# Reading a nanobody interface with an ArsR family regulator

The target is a bacterial ArsR family transcriptional regulator: MTIAAAQLGLTLAACTPIFAALGEIARQQILLLLTEHGELNVNQLTERLPLSRPAISHHLKVLRQAGLVRVRRAGVENHYGLAIDDAIALLDRFVAELKRCD

The starting binder is a nanobody (VHH): ELQLVESGGGLVQAGGSLTVSCAASGRISSFYLTGWSRQAPGKERELVAVITRLGKTNYADTVKGRFTISRDNAKNTLYLQMNSLKPEDTAMYYCAADDSYDPPGMYWGQGTQVTVSG

Here is the predicted structure of the unmutated complex.
Amino acid sequence: MTIAAAQLGLTLAACTPIFAALGEIARQQILLLLTEHGELNVNQLTERLPLSRPAISHHLKVLRQAGLVRVRRAGVENHYGLAIDDAIALLDRFVAELKRCD
Amino acid sequence: ELQLVESGGGLVQAGGSLTVSCAASGRISSFYLTGWSRQAPGKERELVAVITRLGKTNYADTVKGRFTISRDNAKNTLYLQMNSLKPEDTAMYYCAADDSYDPPGMYWGQGTQVTVSG
């Protein structure tokens, strides 16, 4: 594997958790709602999605661990918002490296 | 320009353990990704492990469960802990980092040799 291919492999491996998190429609729907509304808690997401509260909580954990959402604790409630800067930087690098392979 | 220097390679018996290190001239906590690749004689360079700024790791299937990537921001150093070493792990091990802030680019060290006998 050339050095360019080795570089692409490292970048792609760094992006894998992002792709895994975005690869499920439920998590895509959550991200779109956070884009539209800024911050939402689990109850507000439950009002807008045909998913159980435990399912939404699980999806938020996956999104947080992939670096796509942030959590802000306000008393006993958690409020979720987009936090995509690191993910965008990794994806931009991956796309740029792919283009250089053409 | 970012400088990366690997160290800690050497000769080890099959089944043994070894840690290789990579010292960075830039602040390692600011890189969006850092990682390790390796190249055996007559073979292509291959991915070993990667760690992102947020601490998410990923590993090649050939090393999962045996190797651990980590970093120490205070010492500005990336590590690869290699356990249960096999002769197939014999390779030159290269540290890499993506300095995505300014200017963007992947930087590589010169490598450290790991040789697994037996």
């Amino acid at each position: 594997m050339t050095i360019a291919a080795a570089q692409l492999g490292l970048t792609l491996a760094a992006c894998t958790p992002i792709f895994a998190a975005l690869g499920e429609i439920a998590r895509q729907q959550i991200l779109l709602l956070l884009t539209e509304h800024g911050e939402l808690n689990v109850n507000q997401l439950t009002e807008r999605l045909p998913l159980s509260r435990p399912a939404i909580s699980h999806h938020l954990k996956v999104l947080r661990q992939a670096g796509l959402v942030r959590v802000r604790r306000a008393g006993v409630e958690n409020h979720y918002g987009l936090a995509i800067d690191d993910a965008i930087a990794l994806l931009d690098r991956f796309v740029a490296e792919l283009k250089r392979c053409d | 320009e970012l400088q990366l220097v690997e160290s800690g390679g050497g000769l080890v018996q099959a089944g043994g353990s070894l840690t290789v290190s990579c010292a960075a001239s830039g602040r390692i906590s600011s890189f969006y990704l850092t990682g390790w690749s390796r190249q055996a004689p007559g073979k292509e360079r291959e991915l070993v492990a990667v760690i992102t700024r947020l601490g998410k790791t990923n590993y090649a299937d050939t090393v999962k469960g045996r190797f651990t990537i980590s970093r120490d921001n205070a010492k500005n150093t990336l590590y690869l802990q290699m356990n249960s070493l096999k002769p197939e792990d014999t390779a030159m091990y290269y540290c890499a980092a993506d300095d995505s802030y300014d200017p963007p680019g992947m930087y590589w060290g010169q490598g450290t040799q790991v040789t697994v006998s037996g």

The site is mostly helical and joins two stretches of the target. The first offers a largely nonpolar surface, including I3, A6, L10, A13 and A14. The second places A89 and L90 between the charged D86 and R93. The nanobody meets them with its three binding loops (CDR1, CDR2 and CDR3) and its framework residues R45, L47 and W108. Numbering runs sequentially along each chain and follows no antibody scheme.

Every structure here, and every gain, loss or lack of change in binding, is computed rather than measured.

## Round 1

Binder G35, in CDR1, only grazes target L10. What happens with G to K at position 35?

Result: Computed binding goes down sharply, and the variant has no reliable pose. Glycine has no side chain, so a long, charged lysine probably crowds this spot beside a nonpolar target residue. The starting design stays.

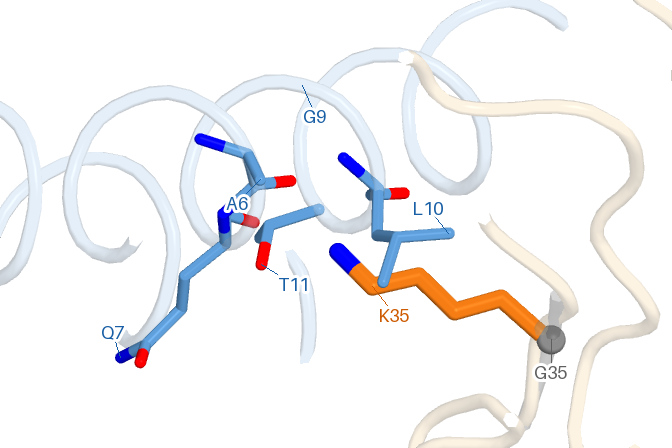
G to K at position 35, laid onto the earlier pose, with the old residue gray, the new one orange and target residues including Q7, L10 and T11 blue. Throughout, dashed lines are the polar contacts of just the one model drawn; the text follows the consensus of the predictions, so the two can differ.

## Round 2

Binder G35 lies near target L10, while in CDR2, T52 rests on target A14 and R53 forms a salt bridge with target D86. How do G to I at position 35, T to Y at position 52 and R to Y at position 53 fare together?

Result: The set is predicted to destabilize the complex severely and is dropped. No dependable pose emerges. Added bulk or the loss of the charge pair could be responsible, but the substitutions cannot be judged separately.

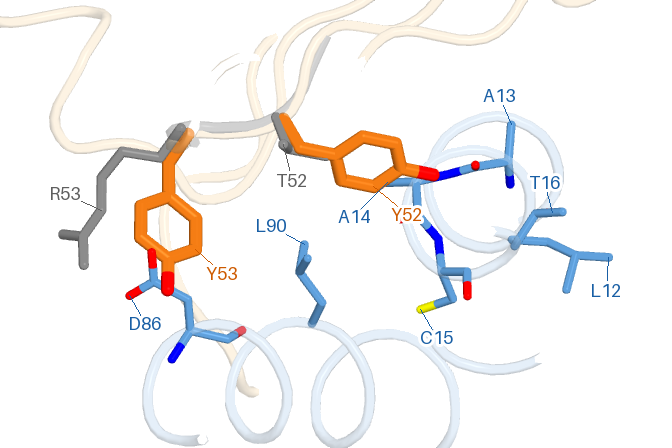
T to Y at position 52 and R to Y at position 53, laid onto the earlier pose near target A14, D86 and L90.

## Round 3

Binder N58, in CDR2, sits against target A13 and hydrogen bonds to its backbone. What does N to S at position 58 do?

Result: It is predicted to impair binding greatly, so N58 stays. Serine's shorter reach may matter in this particular design, but without a trustworthy pose the contacts offer no explanation.

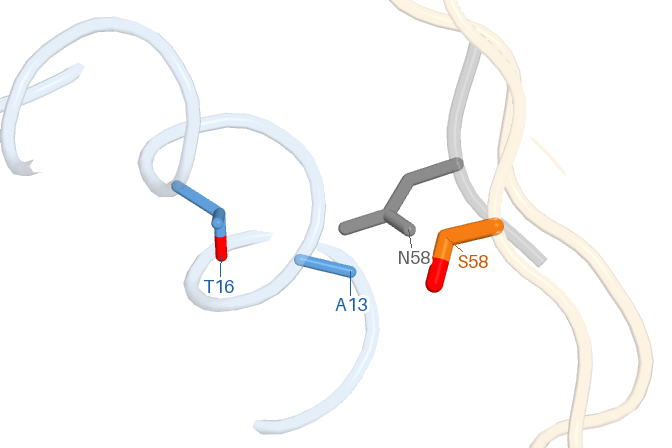
N to S at position 58, beside target A13 and T16.

## Round 4

Binder R53 and its CDR2 neighbor L54 both contact target D86, and binder G35 brushes target L10. What follows from G to P at position 35, R to H at position 53 and L to V at position 54?

Result: Computed binding falls steeply, and none of the three is kept. The pose is uncertain. Proline may distort the backbone, and histidine, usually uncharged, may be a poor partner for D86, though neither effect is isolated.

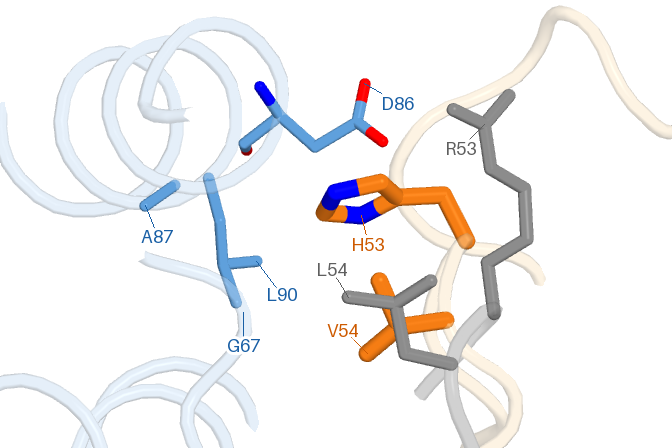
R to H at position 53 and L to V at position 54, with target G67, D86 and L90.

## Round 5

In CDR1, binder Y32 lies against target D86, A89 and L90. How does the complex respond to Y to N at position 32?

Result: Computed binding is about unchanged, and the starting design remains the best design so far. N32 only skims A89 and L90, and binder L33 and T52 lose some packing. Meanwhile binder P104 gains backbone hydrogen bonds to target Q7 and R100 and a contact with target A96. These gains and losses may cancel.

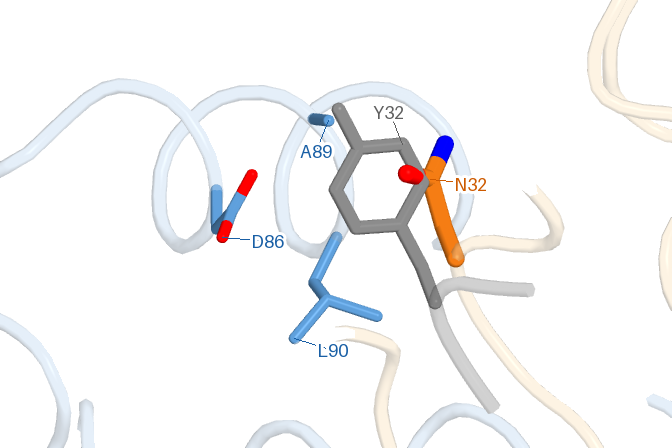
Y to N at position 32, facing target D86, A89 and L90.

## Round 6

Binder D98, in CDR3, leans on target R93 and forms a salt bridge with it. What is the effect of D to E at position 98?

Result: The substitution is predicted to destabilize the complex strongly and is set aside. The variant cannot be placed with confidence. Glutamate keeps the charge but adds a carbon, which suggests that reach and geometry matter here.

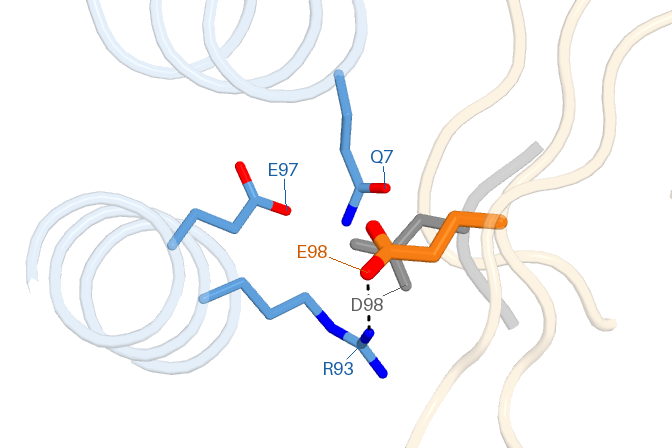
D to E at position 98, with target Q7, R93 and E97.

## Round 7

Binder M106, also in CDR3, nestles against target Q7 and L10. What comes of M to L at position 106?

Result: Computed binding goes down a long way, so methionine stays. There is no reliable pose to inspect. Leucine is also nonpolar, but its branched side chain may not fit where the slender, flexible methionine does.

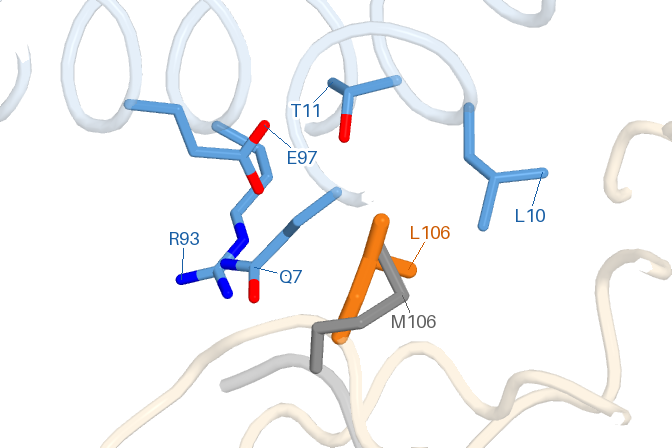
M to L at position 106, laid onto the earlier pose near target Q7, L10 and T11.

## Round 8

Binder D98 still pairs with target R93. How does D to Y at position 98 compare?

Result: Tyrosine is predicted to impair binding severely and is not kept. The pose is unresolved, but a large neutral ring cannot form the salt bridge. Together with the glutamate result, this suggests a need for a side chain that is both short and acidic.

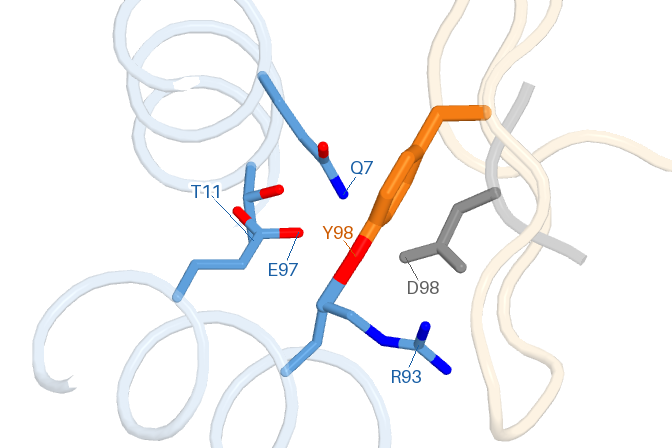
D to Y at position 98, among target Q7, T11, R93 and E97.

## Round 9

Binder R53 and L54 meet target D86, and binder G105, in CDR3, lightly touches target R93. What about R to K at position 53, L to V at position 54 and G to S at position 105?

Result: Computed binding goes down, though less drastically than in the earlier losses, and the starting design stays. No firm pose is found. Lysine's positive charge may soften the loss, but the combination leaves that open.

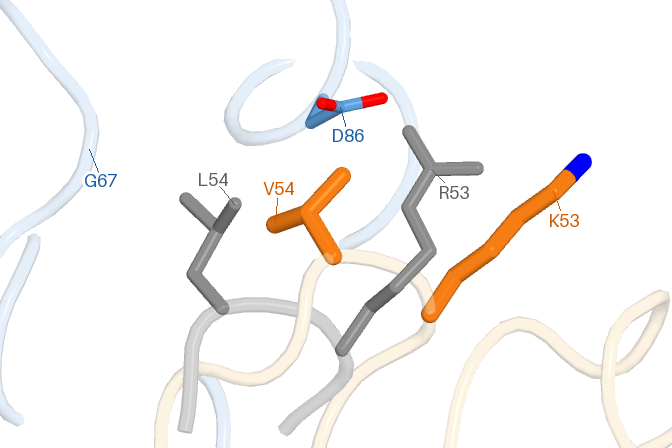
R to K at position 53 and L to V at position 54, next to target G67 and D86.

## Round 10

Binder M106 covers part of target Q7 and L10. What happens with M to N at position 106?

Result: Asparagine is predicted to destabilize the complex greatly and is discarded. Its contacts cannot be read reliably, but a shorter, polar side chain probably makes a poor neighbor for L10.

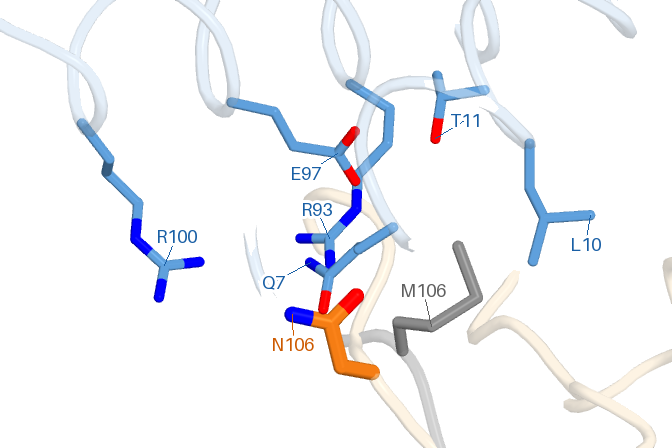
M to N at position 106, laid onto the earlier pose with target Q7, L10 and R93.

## Round 11

Binder V50, in CDR2, contacts target A13 and A14. Binder N58 bonds to the A13 backbone, and binder G105 grazes target R93. What do V to W at position 50, N to M at position 58 and G to E at position 105 do together?

Result: Computed binding drops heavily, and the set is left behind. No convincing pose appears. Tryptophan may be too large for valine's place against the helix, and methionine lacks asparagine's hydrogen-bonding amide, but any of the three could contribute.

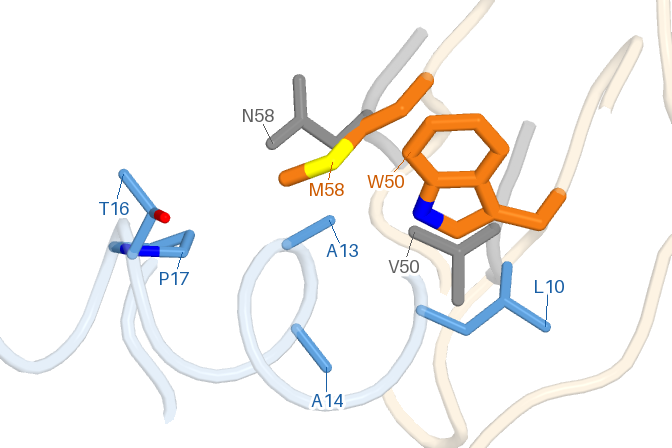
V to W at position 50 and N to M at position 58, near target L10, A13, A14 and P17.

## Round 12

With binder M106 still resting on target Q7 and L10, how does M to S at position 106 fare?

Result: Serine is predicted to impair binding greatly, and methionine is retained. The pose is again uncertain. Since leucine, asparagine and serine all fall far short, this position seems to need methionine's mix of length, flexibility and nonpolar surface.

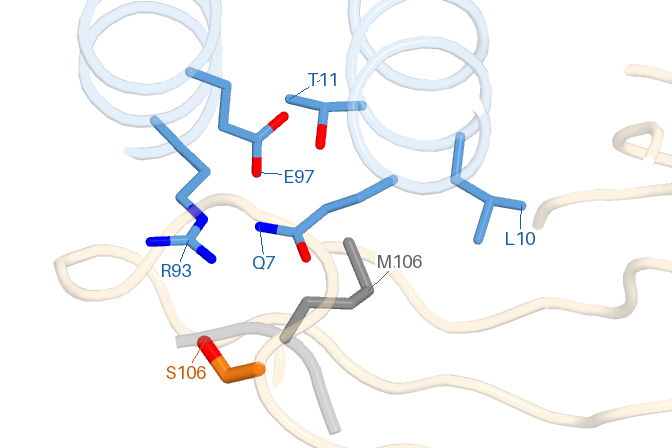
M to S at position 106, laid onto the earlier pose beside target Q7, L10 and T11.

## Round 13

Binder G35 and G105 make glancing contact with target L10 and R93 respectively, and binder R53 pairs with target D86. What follows from G to R at position 35, R to S at position 53 and G to A at position 105?

Result: Computed binding goes down sharply, with no dependable pose, and the starting design stays. Crowding near L10 and the loss of the salt bridge are both plausible causes. Every variant replacing G35 does badly, although only the lysine is tested alone.

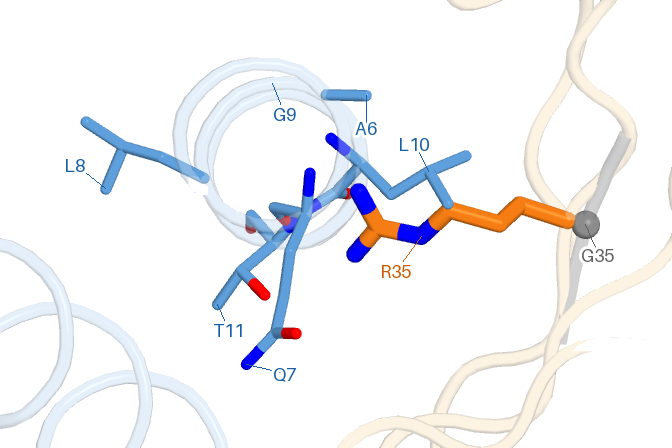
G to R at position 35, laid onto the earlier pose near target A6, Q7, L10 and T11.

## Round 14

The ring of binder Y32 spans target D86, A89 and L90. What does Y to L at position 32 do?

Result: Computed binding goes up by a large margin, making this the best design so far. L32 keeps A89 and L90, leaves D86 and reaches target R93, while binder L33 loses its contact with target A14. A compact nonpolar side chain probably fits this patch more closely than a bulky tyrosine or a small, polar asparagine.

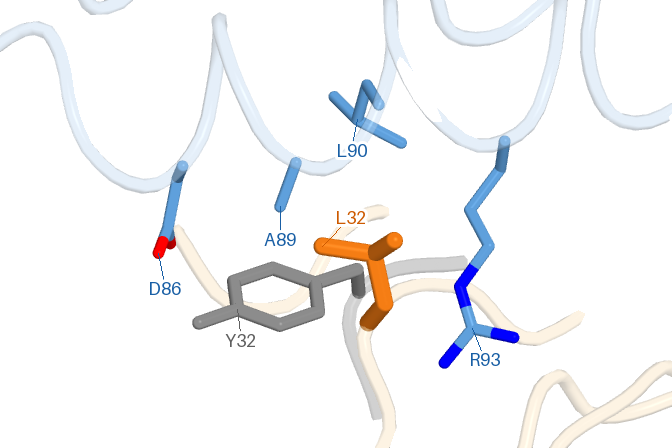
Y to L at position 32, with target D86, A89, L90 and R93.

## Round 15

In the design carrying L32, binder G105 has no lasting contact with the target. What is the effect of G to D at position 105?

Result: Computed binding holds about level, so the substitution is not carried forward. D105 forms a salt bridge with target R100 and a backbone hydrogen bond with target R93. Binder P104 and M106 gain backbone hydrogen bonds to target Q7, and binder D98 no longer sits close to the like charge of target E97. These favorable-looking contacts do not explain the flat outcome.

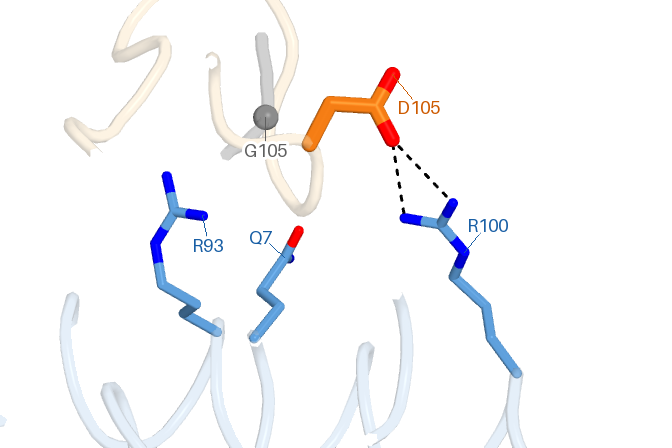
G to D at position 105, near target Q7, R93 and R100.

## Round 16

Binder K56, in CDR2, rests against target Q65 in the best design so far. What comes of K to V at position 56?

Result: The substitution is predicted to stabilize the complex, and V56 joins L32 in the best design so far. Valine lies against target P17, binder T52 gains a contact with target L90, and binder D98 is no longer near target E97. A short nonpolar side chain likely suits the proline ring better than a long, charged one.

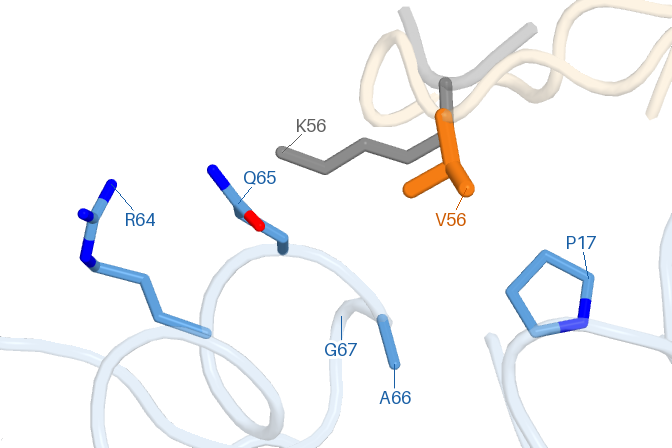
K to V at position 56, with target P17, Q65 and A66.

## Round 17

Binder T34 in CDR1 and P103 in CDR3 make no consistent target contact, while binder G105 just brushes target R93. How do T to M at position 34, P to R at position 103 and G to D at position 105 fare together?

Result: The combination is predicted to improve binding, and all three are carried forward. R103 makes a backbone hydrogen bond with target R93, D105 pairs with target R100, and M34 has no regular partner on the target. Binder P104 gains backbone hydrogen bonds to target Q7 and R100, binder V56 reaches target A66, and binder L33 loses target T11.

CDR3 may now settle more comfortably against the helices. No single substitution earns the credit, especially as D105 alone makes little difference in round 15.

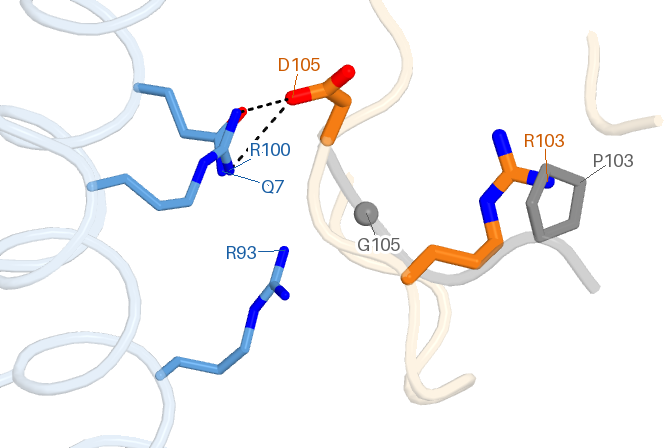
P to R at position 103 and G to D at position 105, beside target Q7, R93 and R100.

## Round 18

In the best design so far, binder N58 still hydrogen bonds to the backbone of target A13. What does N to S at position 58 do here?

Result: Computed binding stays about the same, and N58 is kept. S58 preserves the hydrogen bond and sits against A13, while binder V56 loses target A66. The same substitution is very costly in round 3, so the intervening changes may leave the interface less dependent on this position.

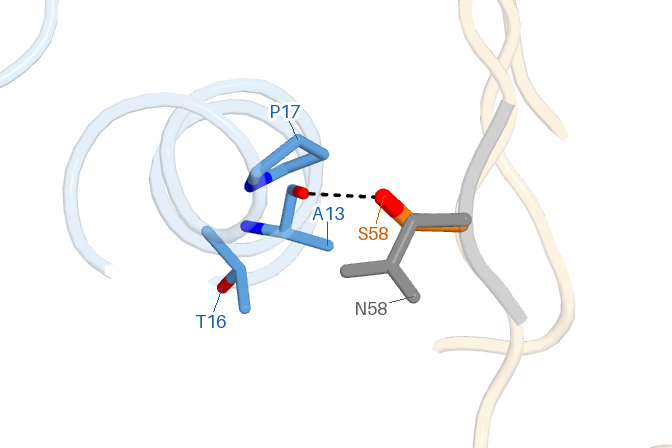
N to S at position 58, with target A13, T16 and P17.

## The overall best design

The best design comes from round 17 and is predicted to bind far better than the start. It carries Y to L at position 32, T to M at position 34, K to V at position 56, P to R at position 103 and G to D at position 105.

Its sequence is: ELQLVESGGGLVQAGGSLTVSCAASGRISSFLLMGWSRQAPGKERELVAVITRLGVTNYADTVKGRFTISRDNAKNTLYLQMNSLKPEDTAMYYCAADDSYDRPDMYWGQGTQVTVSG

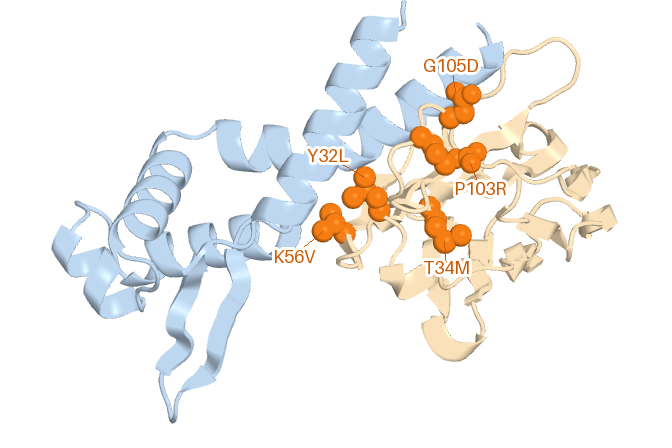
The whole final complex, with the target pale blue, the binder pale orange and the side chains that differ from the start as orange spheres.

## What this target wants from a binder

The predictions favor well-fitted nonpolar side chains on the target's nonpolar patches. The clearest cases are binder L32 on target A89 and L90, and binder V56 on target P17 and A66. Around target L10, they favor methionine at binder position 106 and glycine at 35. Binder L47, V50 and W108 also cover this helix, although none is tested alone.

The favored design adds salt bridges from binder R53 to target D86, binder D98 to target R93 and binder D105 to target R100. The short aspartate at 98 has the firmest support. R53 is only changed alongside other residues, and D105 accompanies a predicted gain only with M34 and R103. Backbone hydrogen bonds from CDR3 and a small hydrogen-bonding residue at binder position 58 complete the interface, with asparagine the safer choice there.

The predictions argue against adding bulk at binder position 35, lengthening the side chain at 98, or putting leucine or a small polar residue at 106, even when the replacement looks chemically conservative.